Side-chain replacements in a minibinder against a probable molybdenum cofactor guanylyltransferase

The target, a probable molybdenum cofactor guanylyltransferase from a Verrucomicrobiota bacterium: MTFSAVLLAGGESRRMGQDKATTLFRNRQLWQHQLDTLRQISPQETFIAARTDPSWRPENIQFVADSEPSRGPLSGILATLLRATSAHLLVLAVDTPFVTAEYLRGLLGKVEPGCGVVPMIDNQAEPLAAIYPRNADVDLFAALNGHDFSLQAVVRRLIAVGKMRAIKVSPQDRSLFRNLNKPADLD

The starting binder, 63 residues long: MSRRERLKAEIRTIDAMIDTVIATIFYLMVYYPGDPEARETVAELMETMARLRRLRAEVARQL

This is the structural model for those sequences.
Amino acid sequence: MTFSAVLLAGGESRRMGQDKATTLFRNRQLWQHQLDTLRQISPQETFIAARTDPSWRPENIQFVADSEPSRGPLSGILATLLRATSAHLLVLAVDTPFVTAEYLRGLLGKVEPGCGVVPMIDNQAEPLAAIYPRNADVDLFAALNGHDFSLQAVVRRLIAVGKMRAIKVSPQDRSLFRNLNKPADLD
Amino acid sequence: MSRRERLKAEIRTIDAMIDTVIATIFYLMVYYPGDPEARETVAELMETMARLRRLRAEVARQL
């Protein structure tokens, strides 16, 4: 099937240009690991979404600016939806290195025209390891004008209007969605 | 400049235009929410974006 993919490598930090994507994970940089995961599922095109063009971005990967003013990951996803050419956009965050190509391939098999998929754990969406339909751009636009631009709220609305389906995460797969947030996770 | 280099330069120009349109849409939505003229301008910019994406695809096919 044809789909676009984006690695969300952006985060707001006023103190630093520190790039979390270059943090070491099992002797590789996170961006390398995550792009290898995306490569295994063969997207038609791949983007990096960040505030500035990262120096580590490979030539064959496109850059999308997380436009000012930023509204967190919502801005990066919307900017990429507006740029992408496929009917579906697979989103993967840089700090979820345990999500596998096998799991993502399973999600791709559940996609329908005009409808994406989002993993669900205990009634909480995993919106940064999910597949959005192109027509979600309308709903993300609406969220930018609201007071609550959390991805949980956006995903709940997309499910309510039939633009996304929740896919329950099996107990065996729950650990795939662990974020890399502290040194203990690197051991 | 080779034909391939000209086509790549065209794509970079189109991408810069798309980036500008996206930035303008975000600005209008954040700073002019509910303004009817801003909403109309965003709709026009979305149509401009669709045209730029089609042009980009046409140029990319020639690579």

The site centres on a hydrophobic patch of target helix residues L78, A79, L82, F141 and L144, bordered by R83, R134 and a loop that includes S67 to R71. The binder's first helix lays I22, I25, F26 and M29 on the patch and pairs D15 and D19 with target R83. Its second helix brings M46, M49, R53 and R56 alongside.

All structures here are computed models, so every binding outcome is a prediction rather than a measurement. Each candidate is made from the running best, initially the starting binder, and compared with it.

Which tag fits the I25T candidate: better, worse or tie?

Prediction: Tie. Binder I25 rests against target F141, and threonine is smaller and more polar. The candidate cannot be placed reliably, so contacts do not explain the tie. The starting binder stays.

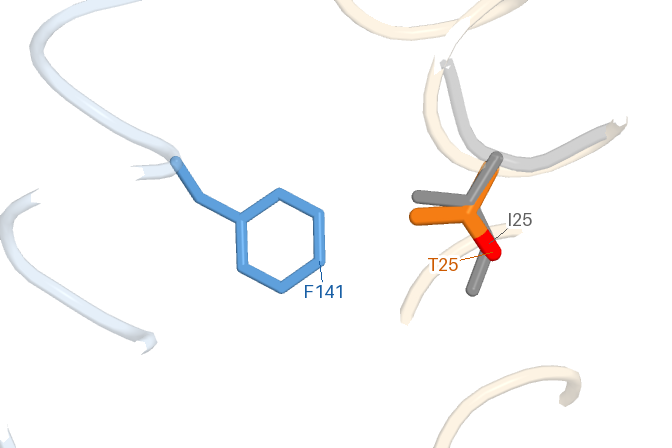
Binder I25T beside target F141, with the old side chain gray, the new one orange and the target blue. Only one of the repeated predictions is pictured each time, with dashes for its possible hydrogen bonds; some don't hold up in repeat predictions, and the text doesn't count them.

Does M46W/R53V give better predicted affinity than the running best?

Prediction: No, poorer affinity. Binder M46 touches target L82 and F141, while binder R53 sits near the like-charged target R134. No dependable pose emerges. Tryptophan may crowd the patch or valine may be too short, but the effects cannot be separated.

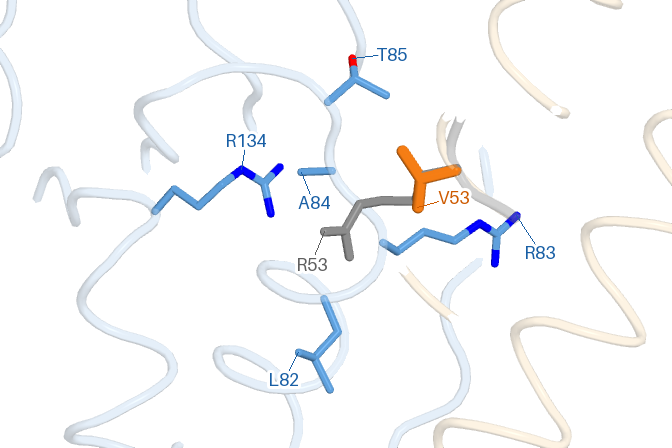
R53V laid onto the earlier pose, near target L82, R83 and R134.

Is I18L expected to weaken or strengthen the binder's grip?

Prediction: Strengthen it. Either side chain at this first-helix position lies against target R83. That arginine now also meets binder I22, while losing its packing with binder D15. Leucine generally suits a helix better than β-branched isoleucine, which may help. I18L is carried forward.

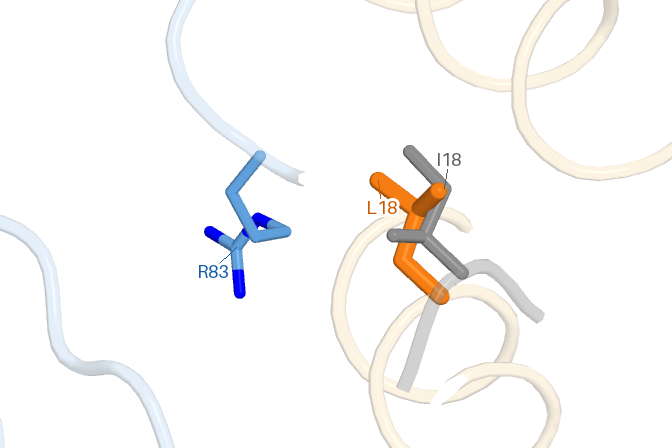
I18L beside target R83.

Does I22W rank as better, worse or a tie?

Prediction: Worse. Binder I22 nestles among target A79, L82 and R83. With tryptophan the binder's placement becomes uncertain, suggesting that the ring is too large for this spot.

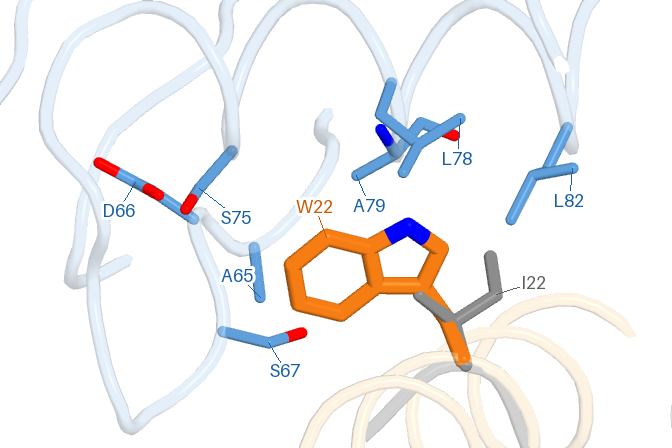
I22W overlaid on the earlier pose, near target S75, L78, A79 and L82.

Does L18W/R56Q improve the modelled affinity?

Prediction: No, far poorer affinity. In the running best, binder L18 leans on target R83, and binder R56 hydrogen-bonds to target Q62. The candidate has no convincing pose. Added bulk at 18, loss of that bond, or both could be responsible.

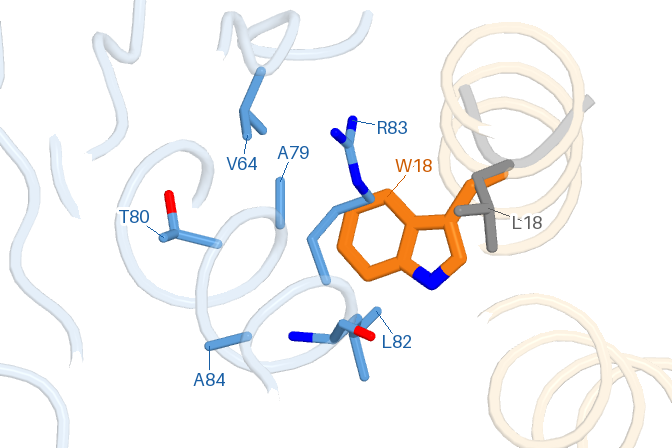
L18W laid onto the earlier pose, near target V64, T80 and R83.

Does F26I/R53K loosen or tighten the predicted grip?

Prediction: It tightens it greatly. Binder F26 touches target S67, S75, L78, A79 and L144. Isoleucine keeps L78 and A79 and trades the rest for L82 and F141, a wholly hydrophobic set of partners.

At binder position 53, lysine keeps arginine's hydrogen bond to the target L82 backbone and its contact with R83, and adds a bond to the A84 backbone, though target R134 remains close. A better hydrophobic fit and the added bond may both contribute. Both replacements are carried forward.

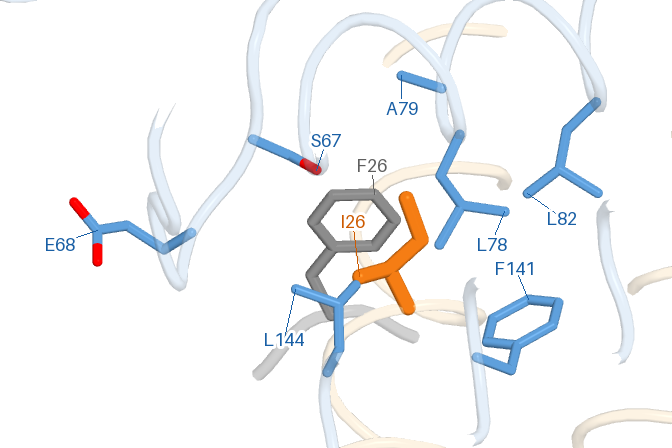
F26I among target S67, L78, A79, L82, F141 and L144.

How should I22R be tagged: better, worse or tie?

Prediction: Worse, by a wide margin. Binder I22 covers target A79, L82 and R83, and the arginine candidate cannot be docked with confidence. A positive charge is probably unwelcome against nonpolar residues and another arginine.

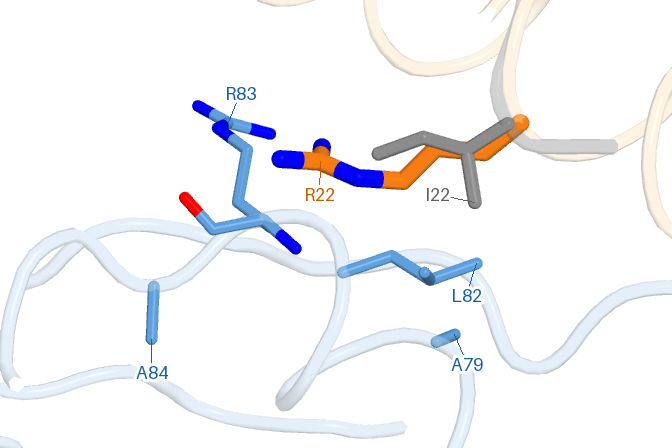
I22R overlaid on the earlier pose, near target A79, L82 and R83.

Does L18A raise the computed affinity?

Prediction: No, about equal affinity. Alanine only grazes target R83, but binder D15 now settles against that arginine. Binder D19 gains target A65, binder I26 trades target A79 and L82 for P69, and binder V30 loses target L144. Leucine's bulk seems dispensable, perhaps because alanine also favors a helix. The running best keeps L18.

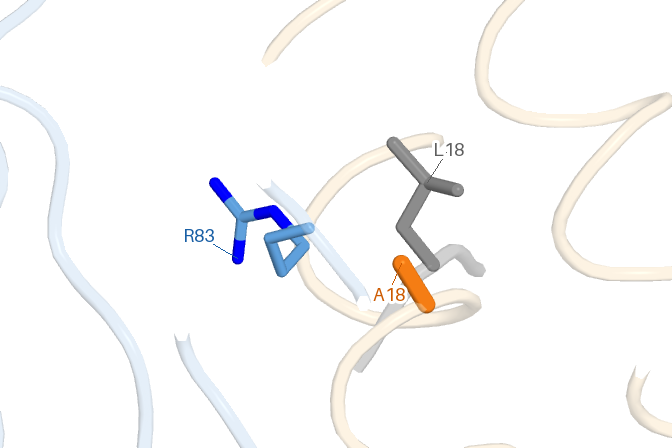
L18A beside target R83.

Would L18W/I26Q weaken or strengthen the modelled grip?

Prediction: Weaken it severely. Binder L18 meets target R83, and binder I26 sits on target L78, A79, L82 and F141. No trustworthy pose is found. Burying a polar amide in that patch is probably costly, although the tryptophan may share the blame.

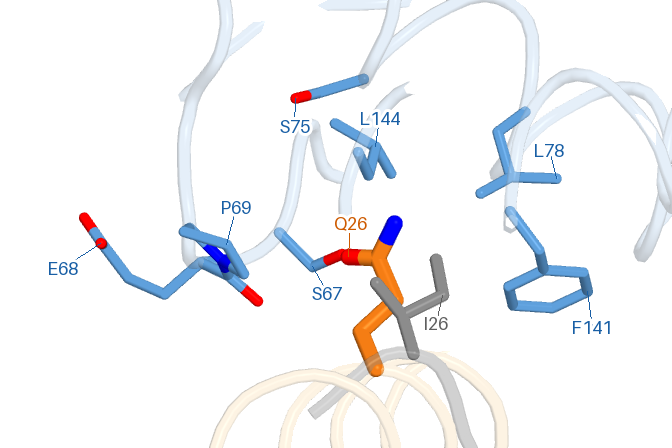
I26Q laid onto the earlier pose, near target L78, F141 and L144.

Is I22K/K53Q better, worse or a tie?

Prediction: Far worse. Binder I22 lies on target A79, L82 and R83, and binder K53 bonds to the target backbone. The new complex is unresolved. The result echoes I22R, consistent with charge being unsuitable at 22, but losing K53 may also matter.

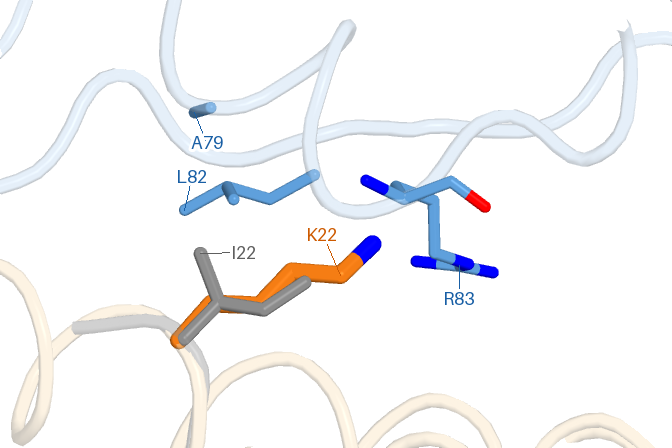
I22K overlaid on the earlier pose, near target A79, L82 and R83.

Does D15R/V30Y give better predicted affinity?

Prediction: No, far poorer affinity. Binder R15 hydrogen-bonds to target Q62, but puts a like charge beside target R83 where D15 makes a salt bridge. Binder Y30 bonds to target R71, giving up valine's contacts with target P69 and L144. Binder K8 also loses its salt bridge to target E59, binder I26 loses target L82, and binder Y31 loses target P69. The new hydrogen bonds apparently cannot repay these losses.

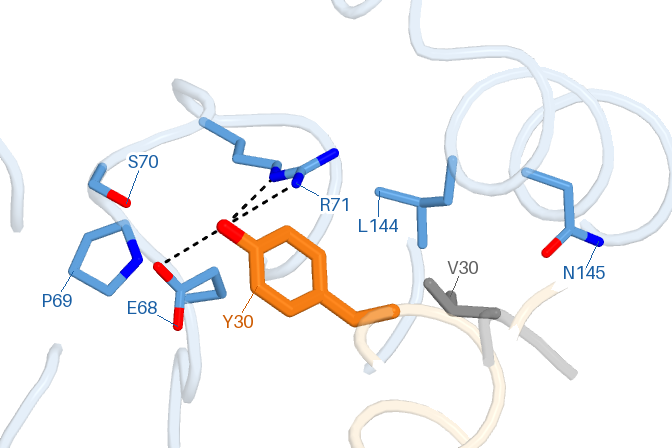
V30Y near target P69, R71 and L144.

What does I25V/V30W do to the expected grip?

Prediction: It weakens it. Binder V25 still meets target F141. Binder W30 keeps valine's partners, target P69 and L144, and reaches R71, H147 and F149 too. Binder M46 gains target L82, while binder Y31 leaves target P69. The contacts do not explain the decline, and touching more of the target is no guarantee of improvement.

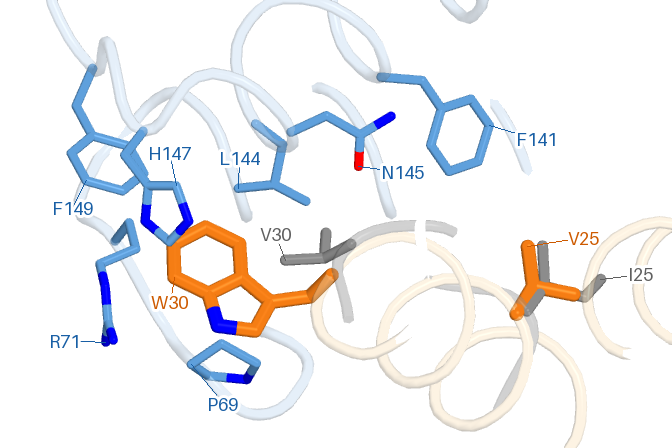
V30W and I25V near target P69, R71, F141, L144, H147 and F149.

Which tag suits K8N/L18W: better, worse or tie?

Prediction: Far worse. Asparagine removes the first-helix charge that pairs with target E59, and tryptophan replaces the leucine against target R83. The pose is uncertain. Every candidate containing L18W fares badly, which points toward excess bulk, though that replacement never appears alone.

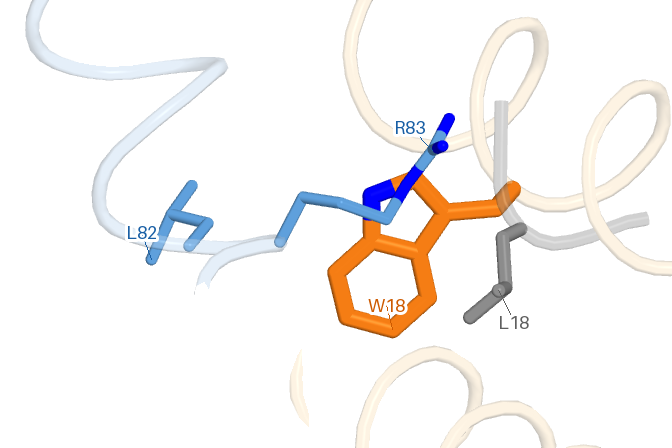
L18W beside target L82 and R83.

Does Y31H/M49L improve on the computed affinity of the running best?

Prediction: Yes, better affinity. At the end of the first helix, binder Y31 rests on target P69, whereas histidine hydrogen-bonds to target E68. Binder L49 keeps methionine's contact with target L82. Binder I26 and V30 both gain target E68, and V30 trades target P69 for R71. Binder I26 loses target L82, and binder M46 loses target F141. A polar partner for the acidic loop residue plausibly helps, but neither replacement is isolated. Both are carried forward.

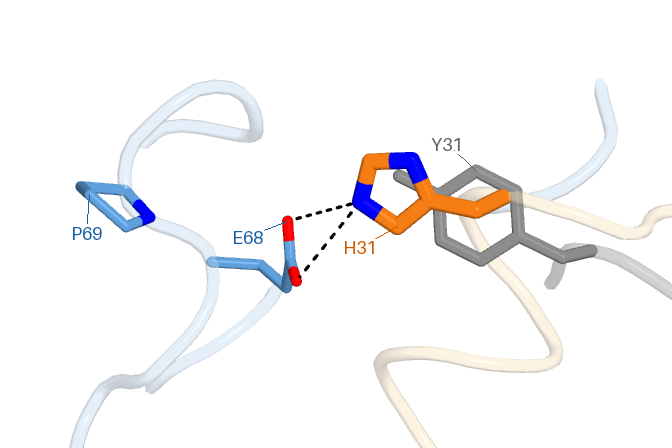
Y31H beside target E68 and P69.

Is I25W/K53Y predicted to weaken or strengthen the grip?

Prediction: Weaken it sharply. Binder I25 touches target F141, and binder K53 bonds to the backbone of target L82 and A84. The candidate has no reliable placement. Either ring could crowd the interface, and tyrosine is unlikely to reproduce lysine's bonds.

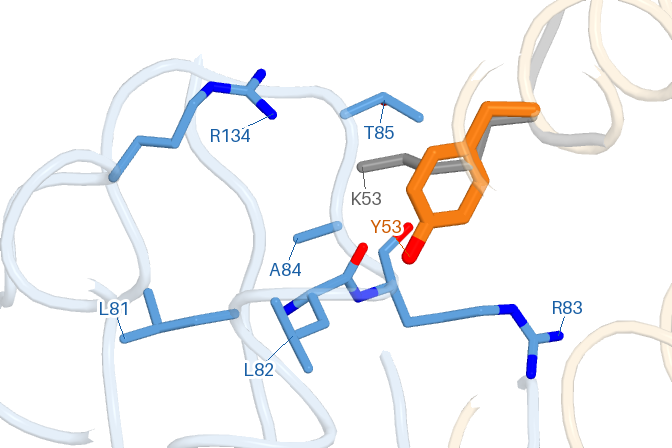
K53Y laid onto the earlier pose, near target L82, R83, A84 and R134.

The best design overall carries I18L/F26I/Y31H/M49L/R53K, ranks far above the start and has a confidently predicted interface: MSRRERLKAEIRTIDAMLDTVIATIIYLMVHYPGDPEARETVAELMETLARLKRLRAEVARQL

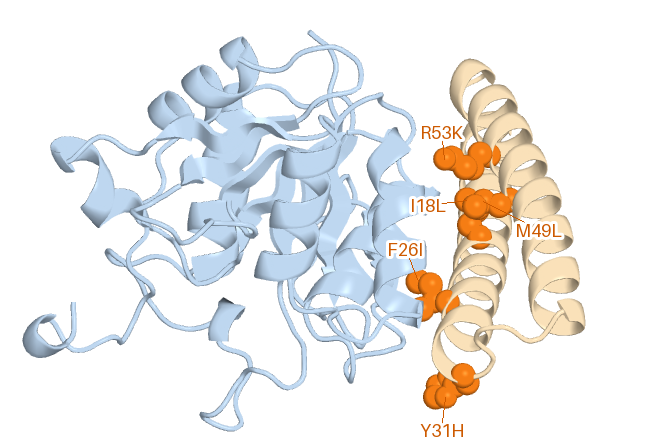
The final complex, with the target pale blue, the binder pale orange and side chains that differ from the start as orange spheres.

The predictions favor medium-sized hydrophobic side chains over the target's patch: binder I22 and I26 across target L78, A79 and L82, binder I25 and M29 on target F141, and binder M46 and L49 on target L82. Binder position 18 does about equally well with leucine or alanine.

Around that core, they favor matched polar partners: acidic binder D15 and D19 for target R83, binder K53 for the backbone of target L82 and A84, binder H31 for target E68, and binder R56 for target Q62.

They disfavor positive charge or a bulky ring at binder position 22. With less certainty, because these replacements come in pairs, they also argue against large aromatics at binder positions 18, 25, 30, 46 and 53, glutamine at 26, and charge reversal at 15.